# Editing a nanobody against a Microbacterium DUF1653 protein

The target was a DUF1653 domain-containing protein from Microbacterium.

Target sequence: MGLPSGAQGGSHRRREDNMDRVIDPRFESRQVTDDEWLIVDHRYGPNDLRGTVACVYRVEDGVVDVVWLRDLPLAGCYQTVFDVLEDIRRFYVHEEHKHLHAV

Starting nanobody, numbered sequentially along the chain: QVQLVESGGGLVQAGGSLRLSCAASGSISSISIMGWYRQAPGKERELVAAIVLQPSPTYYADSVKGRFTISRDNAKNTVYLQMNSLKPEDTAVYYCAALNKSTGELYWGQGTQVTVSS

Computed backbone of the complex, before any changes:
Amino acid sequence: MGLPSGAQGGSHRRREDNMDRVIDPRFESRQVTDDEWLIVDHRYGPNDLRGTVACVYRVEDGVVDVVWLRDLPLAGCYQTVFDVLEDIRRFYVHEEHKHLHAV
Amino acid sequence: QVQLVESGGGLVQAGGSLRLSCAASGSISSISIMGWYRQAPGKERELVAAIVLQPSPTYYADSVKGRFTISRDNAKNTVYLQMNSLKPEDTAVYYCAALNKSTGELYWGQGTQVTVSS
């Protein structure tokens, strides 16, 4: 139930000025308990609540439910935490393309 | 727009206890997580404890685990930080913060001073 630290690469705060095409992933799932994950956004530092995207919980039938900490127009239930993470990544790629074409 | 009002700070001897309160008002449906930060003179502001408002999992910094407890009163839109076994290194201004899930930005309180004397 904490906000665990991610991989060392994700904590480089000055290098988070950031290009989509850098191999360091912007979004990471961190397992908090056997049944619980936190999705974090590495655009923000490890002590910044703005970097919390979602809490993800395993439920009885093996799928995961999502509590969104940031409003995203995405599903509330997925087969795996990986699917949540991929849907977040896909959403932000799409949003980035929209901003490149906006005035 | 959300207003956060902290209370409960003060002067206490080492080993003592304090309870901080943070009452939220305004457009509170936009808040997904609330927490407490602290900032000692000359140091960076650090996250101390946080609570997701539903279903209420909590987070604690390692330095306060077992001594501090964050909790919520849903009826009053208030979060509390119970601080036990206080140490001089807990001396800081404590700030309530709330995450706006619609904008991704934080609301901040004004801060409340906690001073722990030896």

Every structure and outcome described here was predicted by computation, and none was measured.

## Mutant 1: S32A and I33L

S32A and I33L, both in CDR1, were predicted to boost binding. I33 had only grazed target L49 and T52, whereas leucine packed against both and reached target L69. Alanine gave up serine's packing and hydrogen bond with L69. Better hydrophobic contact may have outweighed that loss, although the edits were not tested separately. This mutant became the template, the running best on which further edits were made.

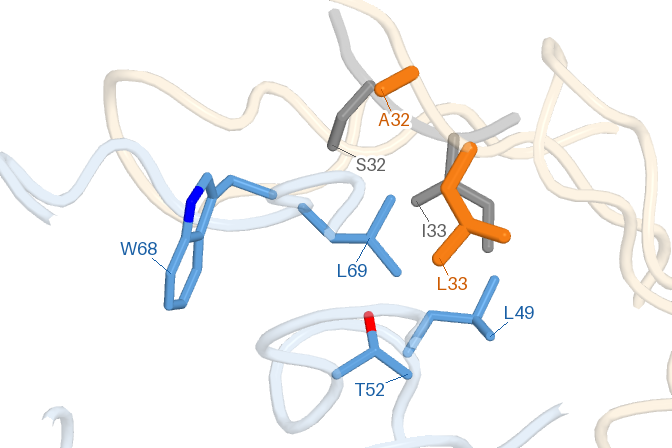
I33L and S32A are shown with target L49, T52, W68 and L69, with old side chains gray, new ones orange and target residues blue. Here and below, any dashes link polar atoms that lie close in one sampled model; the text follows the consensus of the predictions, so the two can differ.

## Mutant 2: S30G and P57I

S30G in CDR1 and P57I in CDR2 left predicted binding about the same. Position 30 had no lasting target contact in either form. Isoleucine kept proline's contact with target C55 and exchanged target Y57 for E36, perhaps an even trade. The template was retained.

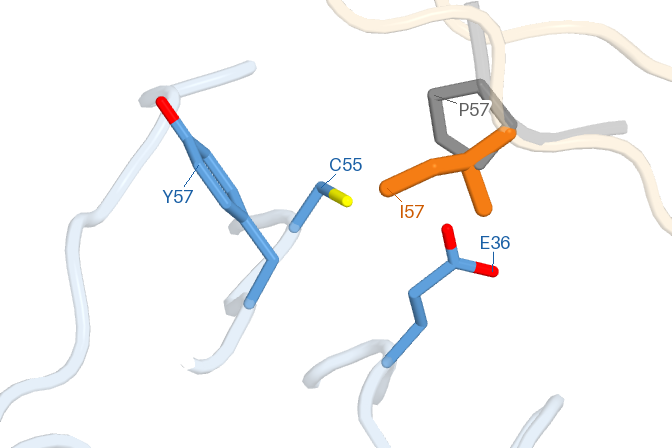
P57I is shown beside target E36, C55 and Y57.

## Mutant 3: I28T, L33I, V52I and P55V

Combining I28T, L33I, V52I and P55V made little predicted difference, and none was kept. Position 28 stayed off the interface. The isoleucines at 33 and 52 touched the same target residues as their predecessors, as conservative aliphatic swaps often do. In CDR2, V55 added target V67 to proline's contact with Y57.

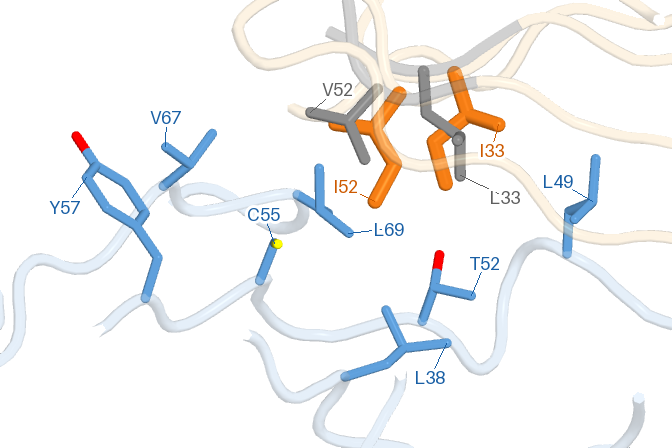
L33I and V52I are shown among target residues including L49, T52, C55 and L69.

## Mutant 4: P55V and N100D

P55V with N100D gave a better predicted binder and the next template. Proline had rested on target Y57 alone, while valine also covered E36 and C55 on the target's strands. Its CDR2 neighbours engaged too: Q54 met target V67, T58 met target L38, and S56 hydrogen-bonded to target E36. Removing proline's ring may have let the loop settle. However, P55V had brought no gain in mutant 3, so D100 in CDR3 may have contributed despite lacking a stable target contact.

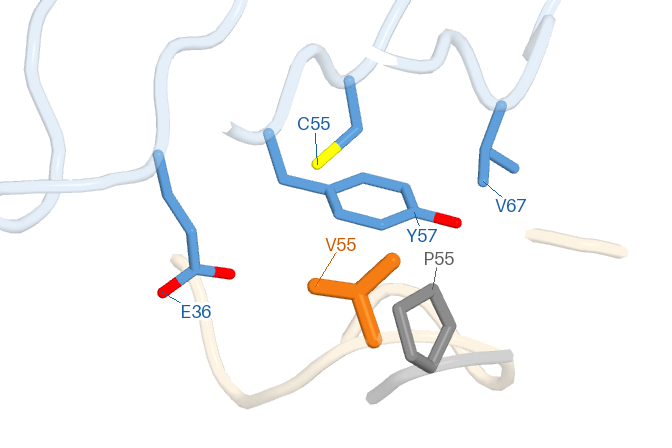
P55V is shown with target E36, C55, Y57 and V67.

## Mutant 5: G104L and L106V

The CDR3 edits G104L and L106V were predicted to diminish binding and were dropped. L104 gained packing against target R70, but the shorter V106 lost target L49 and held only R50. Binder L33 also lost target T52 and L69. Thinner coverage of the target's two leucines plausibly outweighed the new contact.

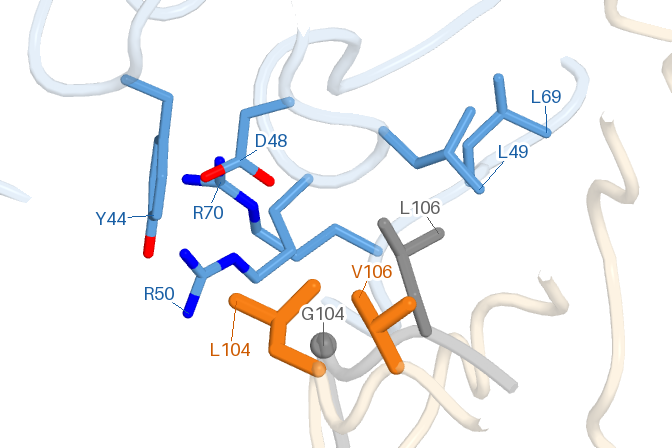
G104L and L106V are shown near target L49, R50, L69 and R70.

## Mutant 6: L33Q, V52F, S56Y and L106D

L33Q, V52F, S56Y and L106D produced a far poorer predicted binder, which was discarded. The complex could not be modelled reliably, so the new contacts were unknown. Polar side chains replaced two leucines that had covered target L49, and rings replaced small residues beside target C55 and E36. Any of these could have been responsible.

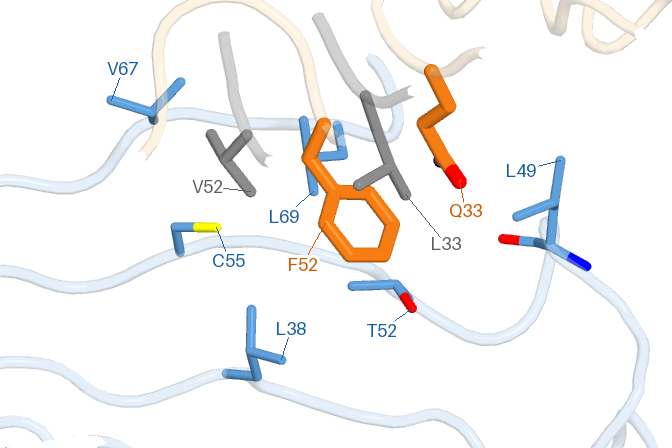
L33Q and V52F are shown with target residues including L49, T52, C55 and L69.

## Mutant 7: L33Y and K101F

L33Y with K101F was predicted to diminish binding sharply, so the template stood. Tyrosine kept leucine's partners and added a hydrogen bond to target T52. In CDR3, F101 lost lysine's salt bridge and backbone hydrogen bond to target D71, along with its packing against R70. The nanobody shifted on the target, suggesting that one or both rings fitted the original arrangement poorly.

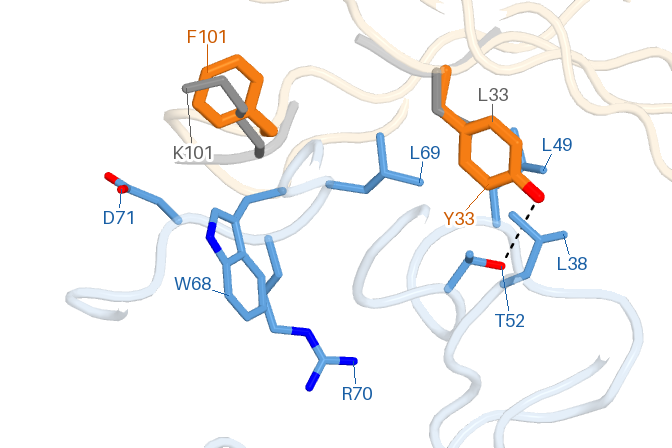
K101F and L33Y are shown with target L49, T52, L69, R70 and D71.

## Mutant 8: V52L and T58N

The CDR2 pair V52L and T58N made a much poorer predicted binder and was not kept. Leucine still touched target C55 and L69, while asparagine lost threonine's contact with target L38. These modest changes did not explain so large a drop. Side-chain shape may have mattered, since leucine lacks the beta branch of valine and isoleucine.

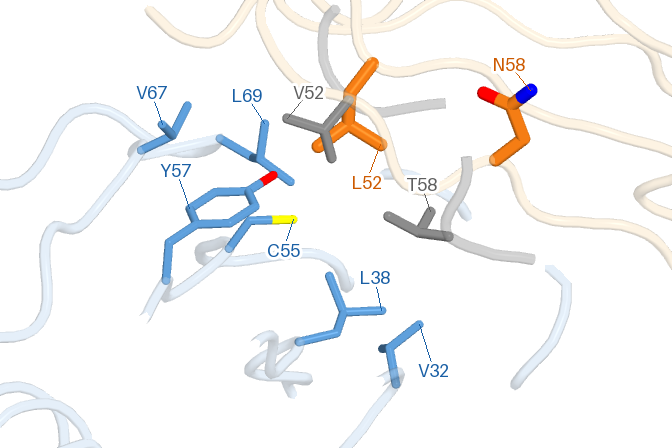
V52L and T58N are shown near target L38, C55 and L69.

## Mutant 9: Q54E, P57I, T58A and G104L

Together, Q54E, P57I, T58A and G104L were predicted to boost binding, and all entered the template. P57 had merely brushed target V32, but isoleucine lay across target E36, C55 and Y57. L104 packed against target R70, which glycine had hardly reached. E54 kept target V67, and A58 let go of target L38. The added nonpolar surface probably helped, though only in context, since P57I and G104L had each appeared earlier in mutants that did not improve.

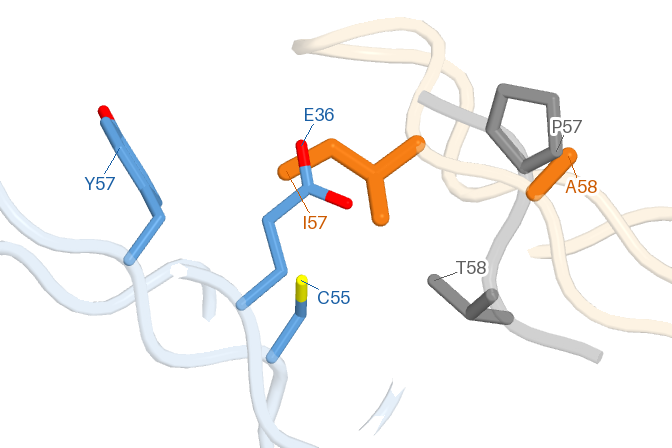
P57I and T58A are shown with target E36, C55 and Y57, with the old binder laid onto the new pose.

## Mutant 10: A58T and L99F

Predicted binding fell steeply with A58T and L99F, and neither was retained. Position 58 still only skimmed target V32, and F99 in CDR3 leaned on target R50 as leucine had. The losses lay elsewhere: binder V52 left target V67, and binder Y59 lost target V32 and its hydrogen bond to T52. The added bulk may have disturbed the fit indirectly.

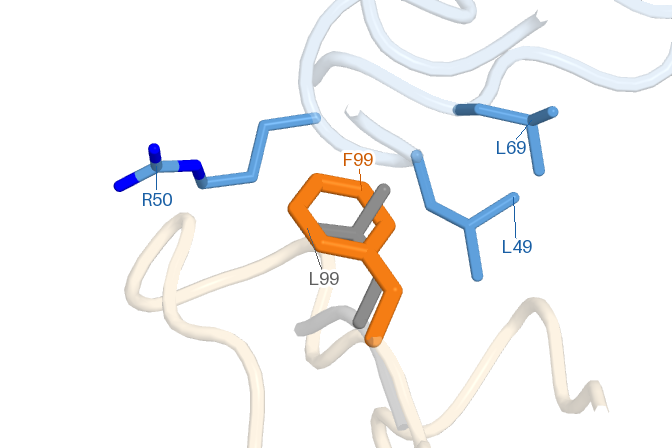
L99F is shown beside target L49, R50 and L69.

## Mutant 11: V52S and L99F

V52S with L99F was a far poorer predicted binder and was set aside. Valine had packed against target C55, V67 and L69, whereas the small, polar serine scarcely reached C55. F99 stayed on target R50, and binder K101 lost its salt bridge to target D71. Uncovering the hydrophobic patch was a likely cost, though L99F could have shared the blame.

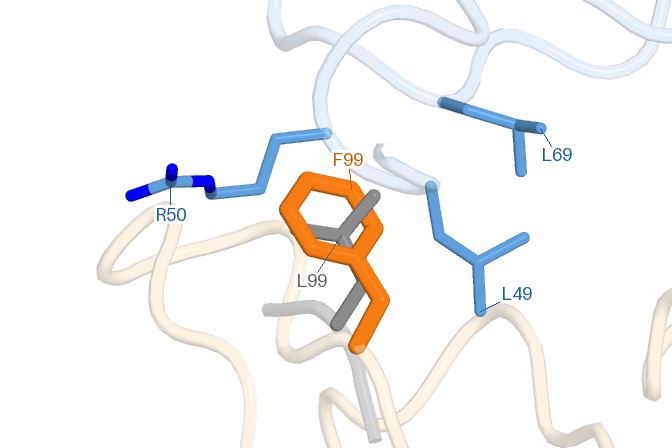
L99F is shown in this mutant with target L49, R50 and L69.

## Mutant 12: V52F, V55I, L99A and L104F

V52F, V55I, L99A and L104F were predicted to diminish binding greatly, leaving the template unchanged. F52 exchanged target C55 and V67 for L38 and T52, as if too large for valine's site. I55 moved from target Y57 and V67 to C55, and A99 largely lost target R50. Broader packing by F104, against target Y44, R50 and R70, did not compensate.

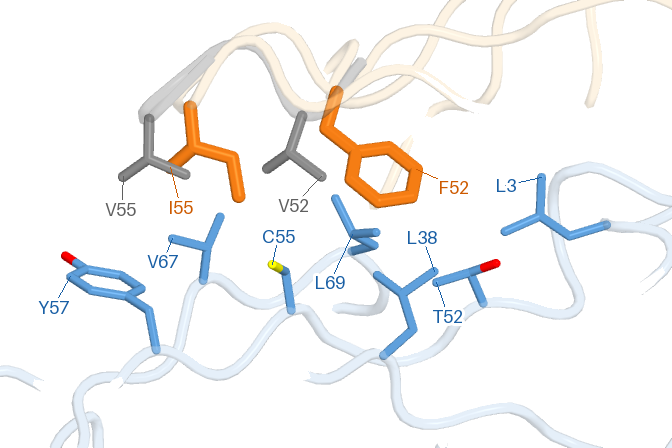
V52F and V55I are shown among target L38, T52, C55, Y57, V67 and L69.

## Mutant 13: V52A, V55H, L99E and S102M

V52A, V55H, L99E and S102M yielded a poorer predicted binder, which was not adopted. Alanine made only faint contact with target C55, V67 and L69, a plausible source of the loss. H55 added a hydrogen bond to target Y57, and M102 packed against target D71. E99 touched target R50 but formed no salt bridge despite the opposite charges.

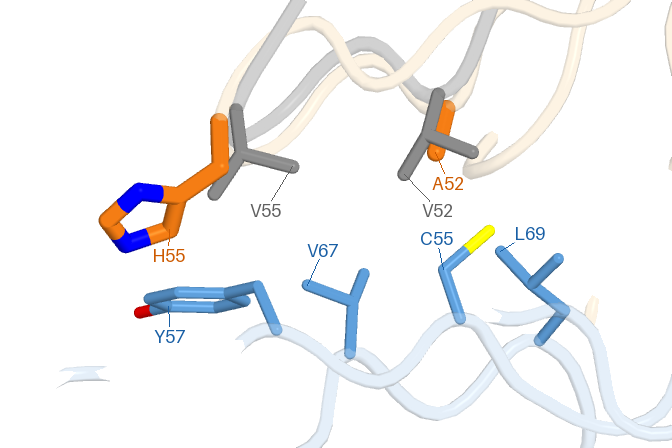
V52A and V55H are shown with target C55, Y57, V67 and L69.

## Mutant 14: Y59E and S102T

Y59E and S102T were about neutral for predicted binding, so the template stayed. In CDR2, glutamate kept target L38 but traded tyrosine's contacts with target V32 and T52 for a salt bridge to R30. T102 added a hydrogen bond to target D71. The new polar interactions apparently only balanced what was lost.

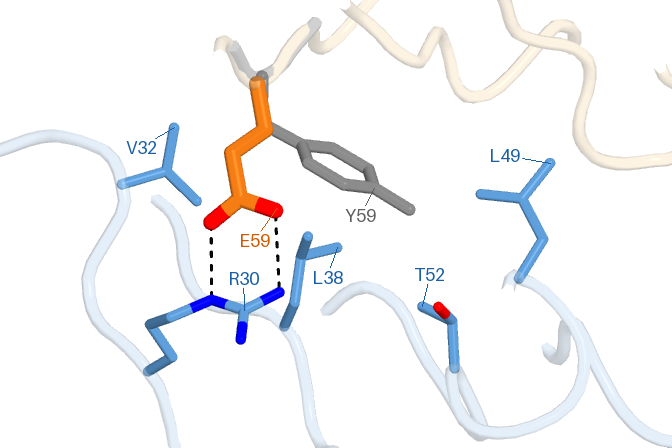
Y59E is shown near target R30, V32, L38 and T52.

## Mutant 15: L99G and S102L

With L99G and S102L, predicted binding hardly moved, and neither edit was carried forward. Glycine gave up target R50, while L102 gained packing against target D71. Binder K101 lost its salt bridge to D71. Either the new leucine compensated, or those lost contacts contributed little.

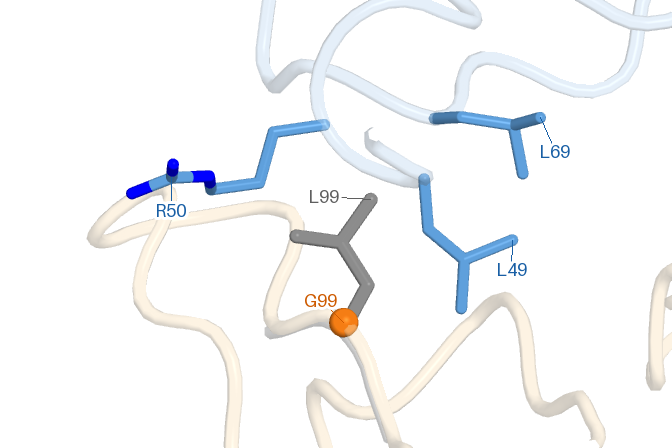
L99G is shown with target L49, R50 and L69.

## Mutant 16: E54A and I57V

E54A and I57V gave a comparable predicted binder that did not replace the template. Alanine still touched target V67, suggesting that position 54 did not need a charge. V57 lost target Y57 but held E36 and C55, which seemed to suffice.

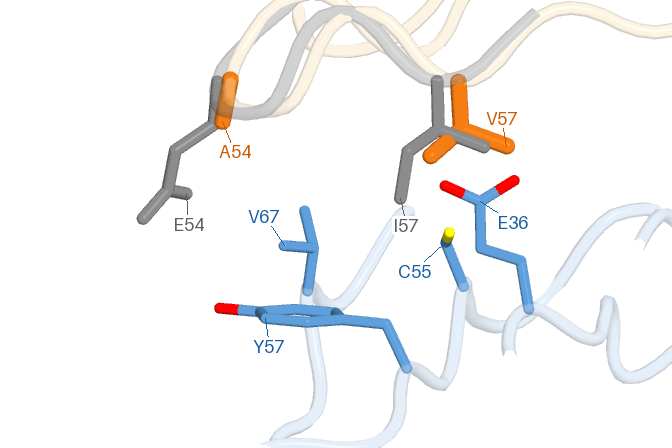
I57V and E54A are shown beside target E36, C55, Y57 and V67.

## Mutant 17: V55R, I57V, L99K and L106Y

V55R, I57V, L99K and L106Y were predicted to diminish binding severely and were rejected. R55 lost target V67 but formed a salt bridge to D65, and V57 kept isoleucine's partners. K99 hydrogen-bonded to the target backbone at L49, T52 and L69, and Y106 to target D48 and L49. Binder Y59 lost target V32 and T52. Stripping water from the new polar groups may have cost more than their bonds returned.

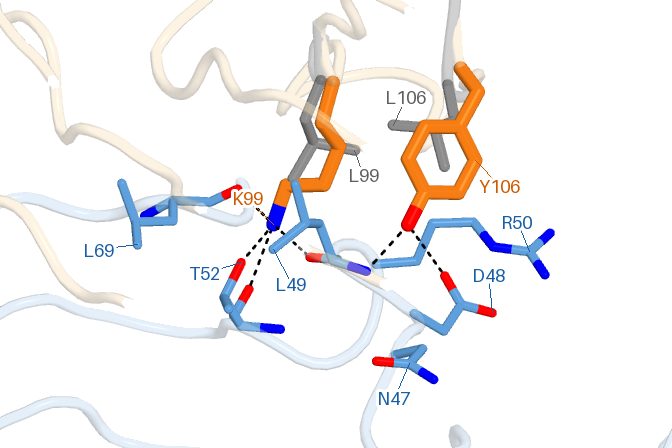
L99K and L106Y are shown with target D48, L49, R50, T52 and L69.

## The final design

Mutant 9 was the best overall and a far better predicted binder than the starting nanobody. It carried S32A, I33L, Q54E, P55V, P57I, T58A, N100D and G104L.

Final sequence: QVQLVESGGGLVQAGGSLRLSCAASGSISSIALMGWYRQAPGKERELVAAIVLEVSIAYYADSVKGRFTISRDNAKNTVYLQMNSLKPEDTAVYYCAALDKSTLELYWGQGTQVTVSS

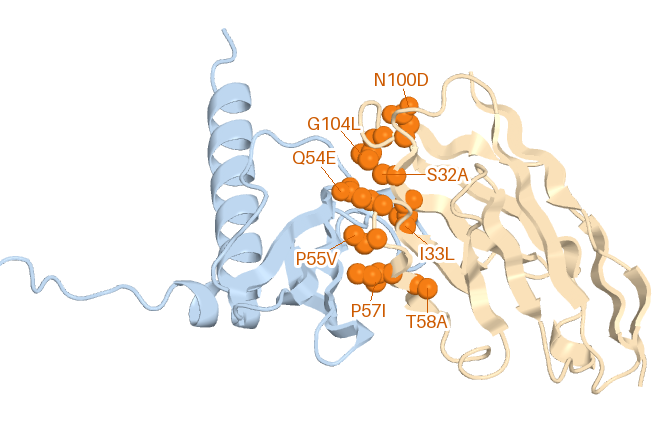
The final complex is shown with the target pale blue, the binder pale orange and side chains that differ from the start as orange spheres.

## What this target wants from a binder

Because every mutant combined edits, preferences at single positions remain inferences. The predictions favored medium-sized aliphatic side chains across the target's strands: binder V52 on target C55, V67 and L69, binder V55 on target Y57 and V67, and isoleucine or valine at 57 on target E36 and C55. They also favored leucine or isoleucine at 33 and leucine at 106, both covering target L49, while binder L104 added contact with target R70.

Hydrogen bonds accompanied this packing, from binder K101 to target D71, from binder Y59 to target T52, and from the unedited framework residues Y37 and L47 to target N47. Binder positions 54, 59 and 102 tolerated alternatives.

The predictions argued against anything tried at 52 other than the beta-branched valine or isoleucine. Mutants with glutamine or tyrosine at 33, phenylalanine at 101, a replacement for L106, or an aromatic or charged residue at 99 also fared poorly. Overall, they favored a close nonpolar fit over extra bulk or additional salt bridges.